# Mutating a nanobody against a Dysgonomonas DUF5018 protein

The target is a DUF5018 domain-containing protein from Dysgonomonas: MKKLIYTIFILAGCILLNNCSTPDDDIDADLALNQADKITRFRVYKNINEFYDATISHDDTTIVLSLPANMGLDKLQPEVIVSENAKVSPSSGAIQSFITPPVIYKVVAQDGTHIREYKVTVNNNLN

The starting nanobody, numbered sequentially along its chain, is: DVQLVESGGGLVHPGGSLRLSCAASGRTFSIRLYGWFRQAPGKDREFVAAILRTVPLTYYADSVQGRFTISRDNDKNSVYLQMNSLKPEDTAVYYCAAQGPDRTGLAEENYDYWGRGTQVTVSS

Backbone model:
Amino acid sequence: MKKLIYTIFILAGCILLNNCSTPDDDIDADLALNQADKITRFRVYKNINEFYDATISHDDTTIVLSLPANMGLDKLQPEVIVSENAKVSPSSGAIQSFITPPVIYKVVAQDGTHIREYKVTVNNNLN
Amino acid sequence: DVQLVESGGGLVHPGGSLRLSCAASGRTFSIRLYGWFRQAPGKDREFVAAILRTVPLTYYADSVQGRFTISRDNDKNSVYLQMNSLKPEDTAVYYCAAQGPDRTGLAEENYDYWGRGTQVTVSS
């Protein structure tokens, strides 16, 4: 209901202003929704100054992160950076277990239709 | 392209509490972490606390550990410093600061953006 009222208010404003050409400009103005659906960073922090970055393959949608042997894999909070205005699930900083690979991260582009799923493997084999 | 504005400073008695706020505007999505610094009269500016923007990871100077809590609300582009059990030695101008995406380290020179500061005075 509130979204519908908001939409009607905007359209009424344009009508009062002689159709101000807003619809075409709003749609065409590279406000065109971004189609990019990538993870651009997958990072686990040991502390605020120490972190480990994953290797990301967009072509086969895989992510591999290696951590030191003394880090557990059962409660990690990865930083996940995605394409501008895209969304990722699980979200950045959400607690996740990586004991049983793969863990799936789903990115939905700003346009809501371009979707990429990454298979994430985290191991603790670094020295 | 990032602006930081502190508020919430004031005068408080020893043992009291204050909550500082820092509102960020501009290209806030590019911020890696927020920090609080303070500068007492006649002293160098010193680190107080930091929080990452994208994960819930914090760090505190030893002198404030257990008494101060940094937090953030990314929907409001805001960062907070809850200061409890205040002491006269906490008297200082408190600055909000932020790092861009490629910075590391918590030392003052690693912060790209700074607020103008807010005065905190702890006095009988």

All structures and outcomes here are computed predictions, plausible but untested by measurement.

## Leu52Gly

Problem. Does Leu52Gly, in CDR2, make the binder stick better than the starting template?

Solution. No, predicted binding is far worse. Leu52 rests against target Tyr45 and Ile48, whereas the glycine mutant cannot be placed reliably. Removing the side chain probably empties a hydrophobic junction and loosens the loop.

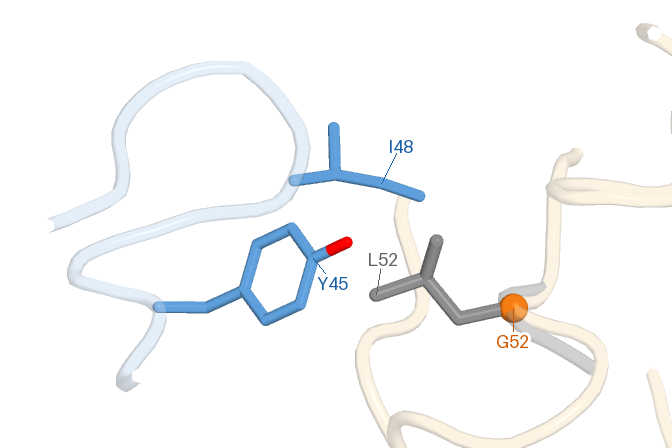
Leu52Gly overlaid on the template's pose, with the old side chain gray, the new residue orange, and target Tyr45 and Ile48 blue. Here and below, any dashes link polar atoms that lie close in one sampled model; the description keeps to bonds found in a majority of the models.

## Pro56Leu

Problem. Imagine a mutant differing from the template only by Pro56Leu in CDR2. How would its affinity compare?

Solution. Predicted affinity is roughly unchanged. Leucine gives up proline's contact with target Gln77, and binder Val55 leaves target Gly93. A new salt bridge from binder Asp102 to target Arg41 may compensate. The template keeps proline.

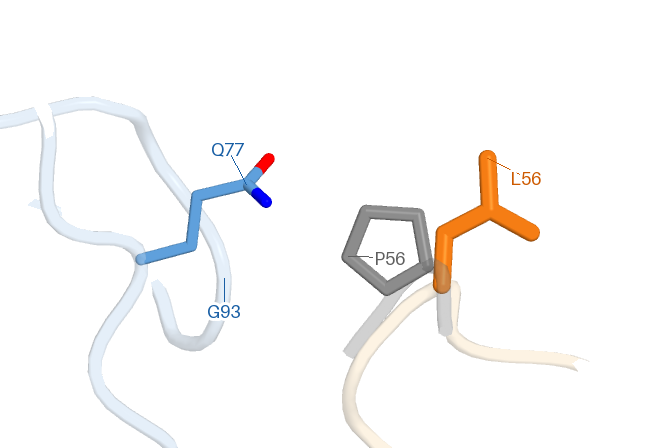
Pro56Leu with target Gln77 and Gly93.

## Ala50Arg

Problem. Is the interaction likely to be reinforced by Ala50Arg in CDR2?

Solution. No, it is predicted to be severely undermined. Ala50 only grazes target Ile48, and with arginine no dependable binding arrangement emerges. There is probably too little room for a long, charged side chain beside this nonpolar residue.

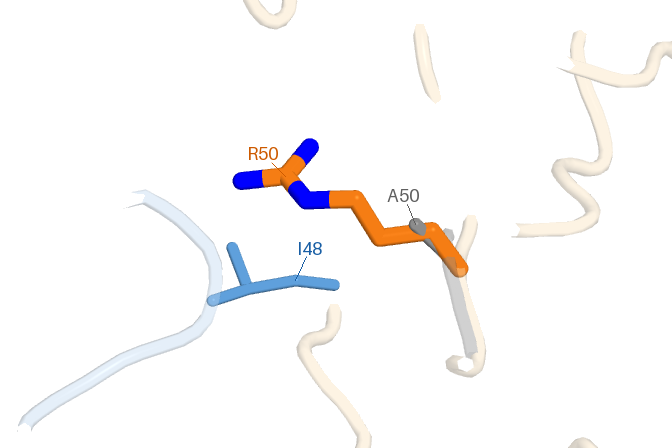
Ala50Arg with target Ile48.

## Leu52Pro+Gly105Pro

Problem. Is Leu52Pro+Gly105Pro, spanning CDR2 and CDR3, a tighter or looser binder than the template?

Solution. Much looser, the model predicts. Leu52 normally meets target Tyr45 and Ile48, and Gly105 brushes target Asn49, but the mutant's placement is uncertain. Proline restricts the backbone and could distort either loop, so neither mutation can be blamed alone.

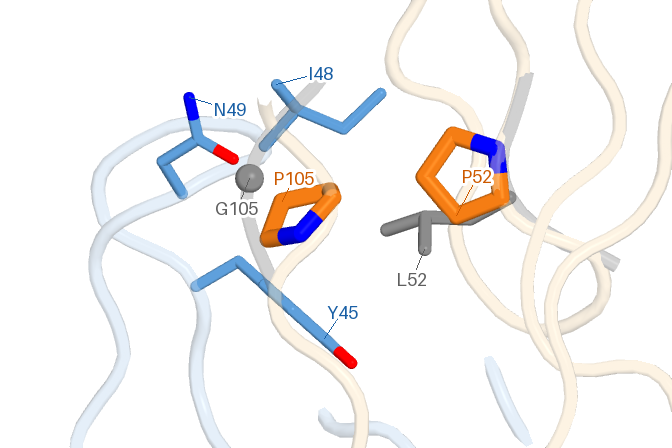
Leu52Pro+Gly105Pro overlaid on the template's pose, with target Tyr45, Ile48 and Asn49.

## Pro56Thr

Problem. Would Pro56Thr in CDR2 disrupt binding?

Solution. Yes, modelled binding weakens. Like leucine, threonine loses target Gln77, and binder Val55 leaves target Gly93. This time no salt bridge appears, and binder Thr54 loses its backbone hydrogen bond to target Ser92. Together, these differences may explain why threonine fares worse than leucine.

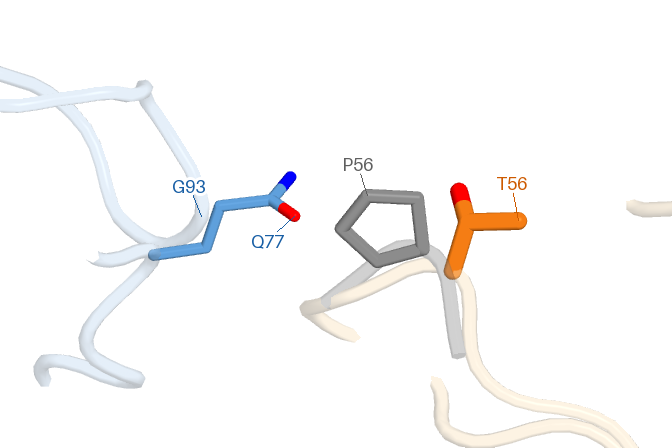
Pro56Thr with target Gln77 and Gly93.

## Leu106Ile

Problem. Does Leu106Ile in CDR3 help the binder stick?

Solution. No, predicted binding stays about where it was. Leucine lies against target Ile48, while isoleucine only skims Ile48 and Asn49. This suggests that close hydrophobic packing from position 106 contributes little. The template is unchanged.

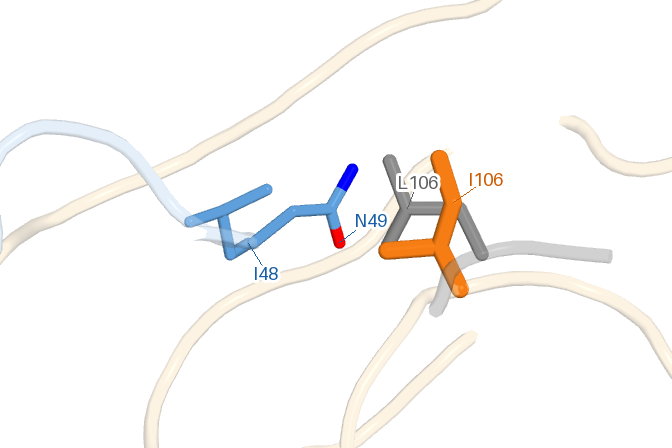
Leu106Ile with target Ile48 and Asn49.

## Leu57Phe

Problem. Suppose the only change is Leu57Phe in CDR2. How does affinity compare?

Solution. Computed affinity is comparable. Leucine spans target Tyr45, Asn47 and Ile48, but phenylalanine retains only Tyr45, and binder Thr54 loses its backbone hydrogen bond to target Ser92. Contact between the aromatic rings may offset these losses. Leucine stays.

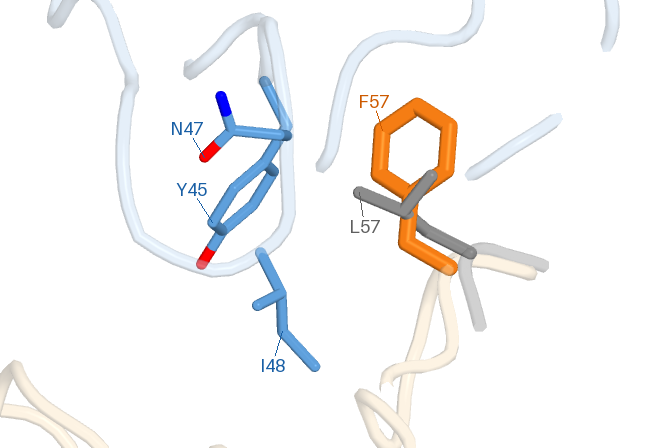
Leu57Phe with target Tyr45, Asn47 and Ile48.

## Tyr59Glu

Problem. Is Tyr59Glu in CDR2 likely to reinforce the interaction?

Solution. Yes, reinforcement is predicted, and this mutant becomes the template. Glutamate touches target Ile48 as tyrosine does, so the ring seems dispensable. Binder Asp102 gains a salt bridge to target Arg41, but that also accompanies Pro56Leu without a net benefit, so the contacts explain the improvement only partly.

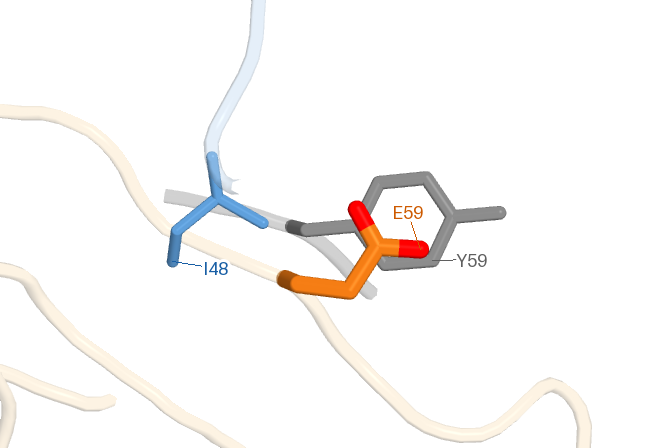
Tyr59Glu with target Ile48.

## Arg32Tyr+Leu106Ala

Problem. Relative to the new template, does Arg32Tyr+Leu106Ala, in CDR1 and CDR3, bind more tightly or loosely?

Solution. More tightly, by prediction, and both mutations carry forward. Arg32 hydrogen-bonds to target Tyr45 but sits near the similarly positive target Arg43. Tyrosine instead leans on target Arg41 and Ile81. Ala106 trades leucine's packing against target Ile48 and Asn49 for a backbone hydrogen bond to Asn49.

Relieved repulsion and the new contacts plausibly outweigh two losses: binder Phe29 against target Glu84, and binder Asp102's bridge to target Arg41. Neither mutation's share is isolated.

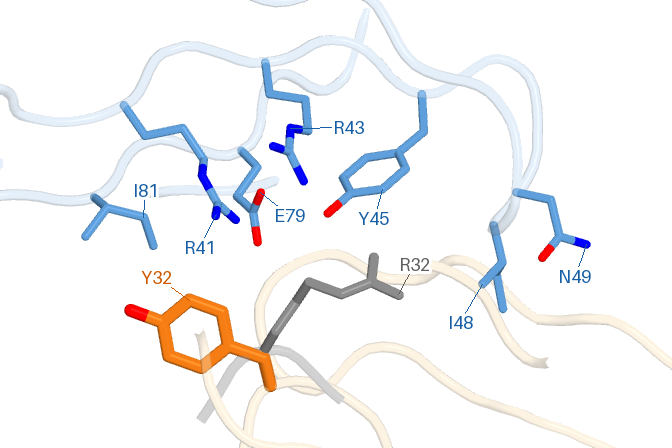
Arg32Tyr with target residues including Arg41, Arg43, Tyr45 and Ile81.

## Leu57Val

Problem. Would binding be disrupted by Leu57Val in CDR2?

Solution. Yes, weaker binding is expected. Valine still reaches target Tyr45, Asn47 and Ile48, but binder Tyr32 leaves target Ile81 and binder Thr54 loses its backbone hydrogen bond to target Ser92. Keeping the same partners with a shorter side chain may shift the whole binder.

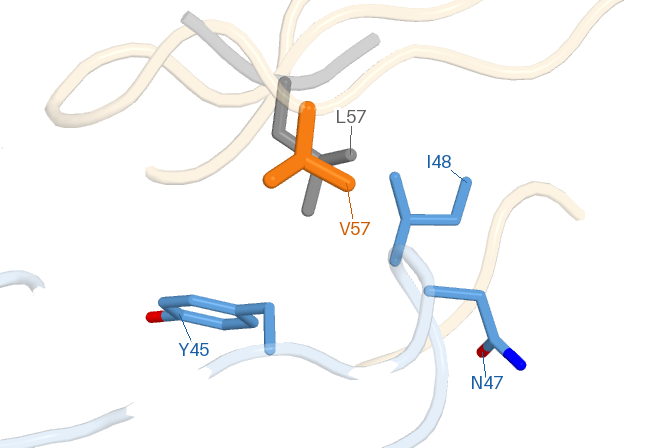
Leu57Val with target Tyr45, Asn47 and Ile48.

## Thr104Tyr

Problem. Does the binder stick better with Thr104Tyr in CDR3?

Solution. No, modelled binding is about the same. Both side chains rest on target Phe51, and the larger ring finds no new partner. Extra aromatic surface seems to add nothing here, and the mutation is not kept.

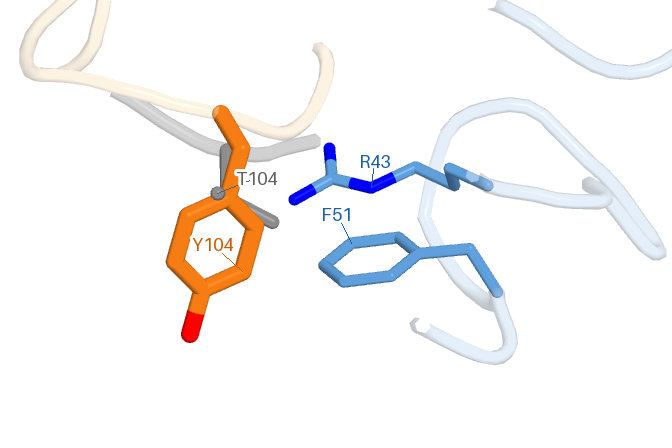
Thr104Tyr with target Arg43 and Phe51.

## Val55Thr

Problem. Picture the template with just Val55Thr in CDR2. What happens to affinity?

Solution. Predicted affinity is far lower. Valine contacts target Tyr45, Glu79 and Gly93. Threonine loses Tyr45, and binder Leu52 separates from target Ile48. Because the swap replaces a methyl with a hydroxyl at similar size, the site appears to need nonpolar character.

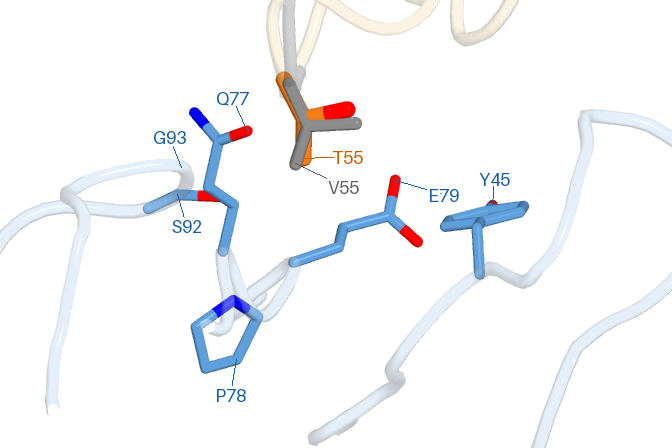
Val55Thr with target residues including Tyr45, Glu79 and Gly93.

## Ala106Gly

Problem. Is Ala106Gly in CDR3 likely to strengthen the interaction?

Solution. No, the prediction leaves it much as it is. Glycine preserves alanine's backbone hydrogen bond to target Asn49. Such a bond needs no binder side chain, which probably makes the methyl dispensable. Alanine stays in the template.

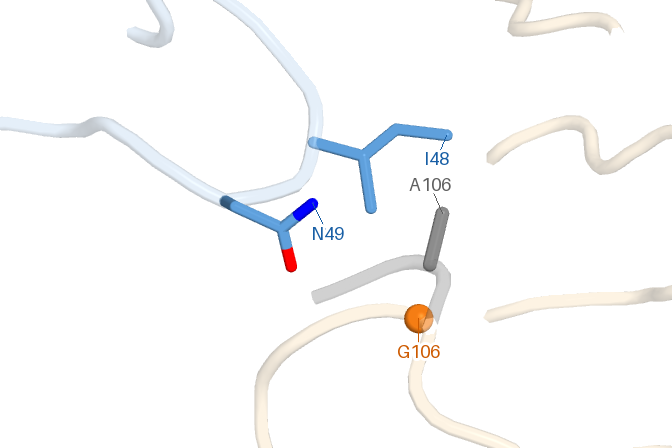
Ala106Gly with target Ile48 and Asn49.

## Thr104Ser

Problem. Is the CDR3 mutant Thr104Ser tighter or looser than the template?

Solution. It is predicted to be tighter and becomes the template. Serine keeps threonine's contact with target Phe51 and adds a hydrogen bond to target Arg43, while binder Phe29 regains target Glu84. Without the neighboring methyl, the hydroxyl may turn more freely toward the arginine.

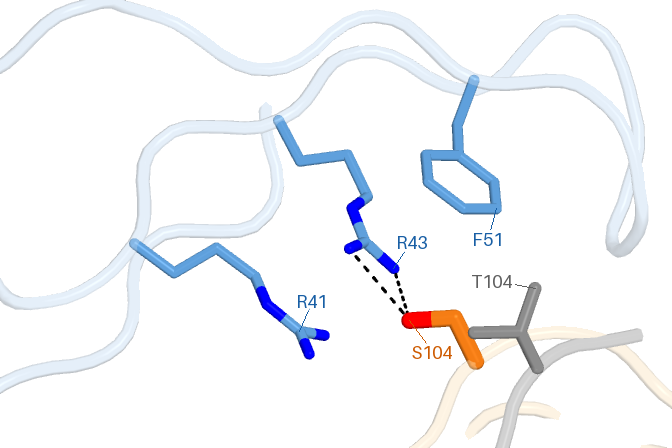
Thr104Ser with target Arg41, Arg43 and Phe51.

## Val55Lys

Problem. Would Val55Lys in CDR2 disturb binding?

Solution. Yes, severe disruption is predicted. Lysine abandons valine's site for target Gln77 and forms no salt bridge with target Glu79. Binder Tyr32, Leu52 and Thr54 lose their links to target Arg41, Ile48 and Ser92, respectively, although binder Arg27 gains a salt bridge to target Glu84. As with threonine, polarity seems poorly tolerated here.

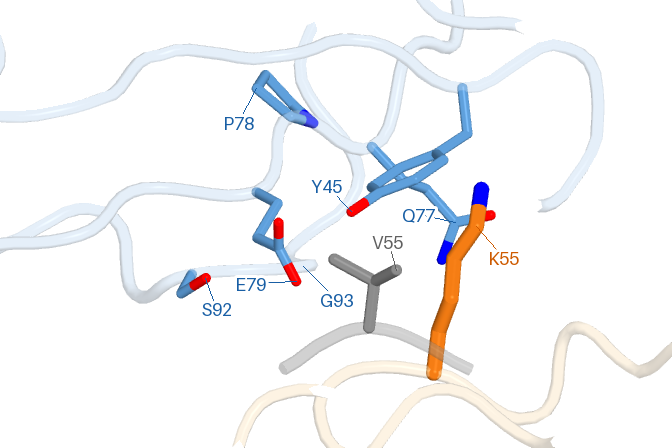
Val55Lys with target residues including Tyr45, Gln77 and Glu79.

## Phe29Ser

Problem. Does Phe29Ser in CDR1 improve the binder's grip?

Solution. Yes, predicted binding improves, and the mutation is kept. Phenylalanine lies against target Glu84, whereas serine just brushes target Asn85. Removing the ring may clear the way for binder Arg27, which now forms a salt bridge with Glu84. Binder Thr54 also leaves target Glu79 to pack and hydrogen-bond with target Ser92, and binder Tyr32 loses target Arg41, so the cause may not be purely local.

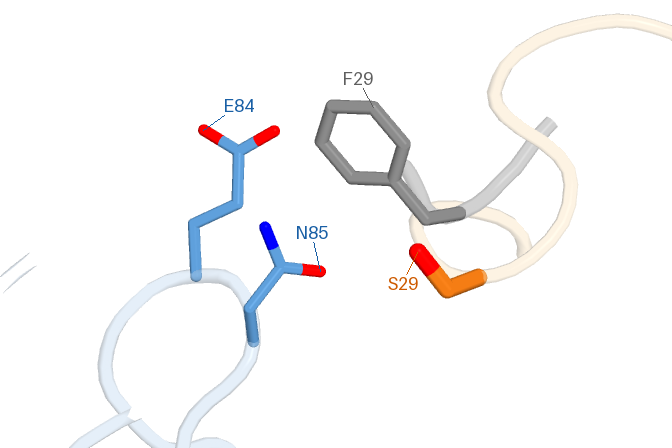
Phe29Ser with target Glu84 and Asn85.

## Pro101Phe

Problem. Imagine adding only Pro101Phe, in CDR3, to this template. How would affinity compare?

Solution. Computed affinity is much lower. Proline fits against target Ile81 and makes a backbone hydrogen bond to target Arg41, while phenylalanine holds no lasting contact. Binder Arg27 and Tyr32 lose target Glu84 and Ile81, respectively, and binder Thr54 returns to target Glu79. Proline's compact, rigid ring probably sets the loop's shape.

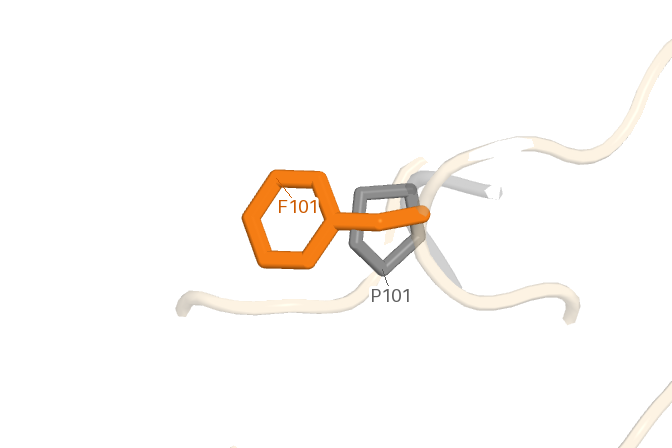
Pro101Phe, with the template overlaid on the mutant's pose and no target residue near enough to draw.

## Gly105Val

Problem. Is the interaction likely to be reinforced by Gly105Val in CDR3?

Solution. No, it is expected to be badly undermined. Glycine lightly touches target Ile48 and Asn49. Valine presses on Ile48, but binder Leu33 loses that contact, and binder Pro101 and Arg103 lose their backbone hydrogen bonds to target Arg41. The added bulk probably displaces the loop, and new salt bridges from binder Asp102 to target Arg41 and Arg43 do not rescue it.

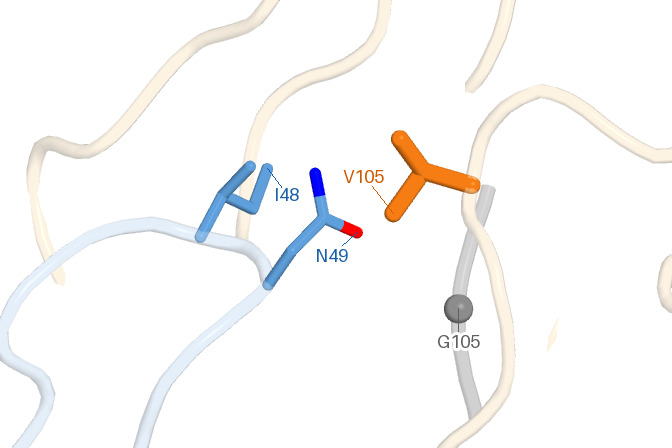
Gly105Val with target Ile48 and Asn49, the template overlaid on the mutant's pose.

## Phe29Ser+Arg32Tyr+Tyr59Glu+Thr104Ser+Leu106Ala

The best design carries these five mutations and is predicted to bind far better than the start, with a confidently modelled interface.

Its sequence is: DVQLVESGGGLVHPGGSLRLSCAASGRTSSIYLYGWFRQAPGKDREFVAAILRTVPLTEYADSVQGRFTISRDNDKNSVYLQMNSLKPEDTAVYYCAAQGPDRSGAAEENYDYWGRGTQVTVSS

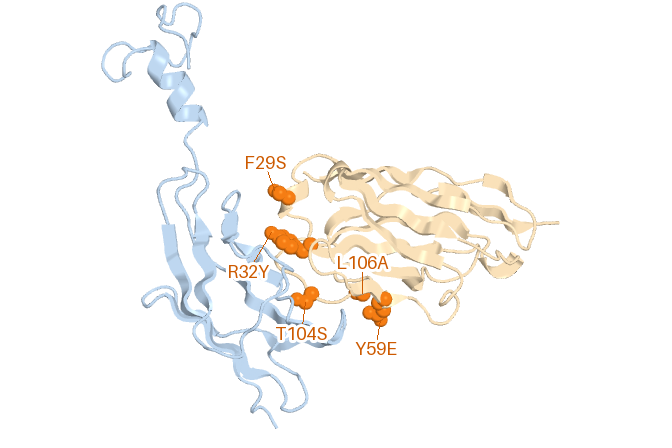
The final complex, with the target pale blue, the binder pale orange and the mutated side chains as orange spheres.

## What this target wants from a binder

The predictions favor a nonpolar cluster around target Tyr45 and Ile48, built from binder Leu33, Leu52 and Leu57, with Val55 alongside at target Glu79. Position 55 appears to need a compact hydrophobic side chain, and position 57 tolerates phenylalanine but suffers with the shorter valine.

Around this cluster, they favor polar contacts and little bulk. In the best design, binder Ser104 hydrogen-bonds to target Arg41 and Arg43 while touching Phe51, and binder Pro101 and Arg103 make backbone bonds to Arg41. Binder Glu59 and Ala106 hydrogen-bond to target Asn49, with glycine serving about as well at 106. In CDR1, uncharged Tyr32 covers target Ile81, and small Ser29 accompanies the salt bridge from Arg27 to target Glu84.

The predictions argue against stripping away binder Leu52, putting polar residues at 55, threonine at 56, arginine at 50, or extra bulk at 101 and 105. Positive charge beside target Arg43 also looks unfavorable. A new salt bridge is no guarantee of better predicted binding when existing packing or backbone hydrogen bonds are lost.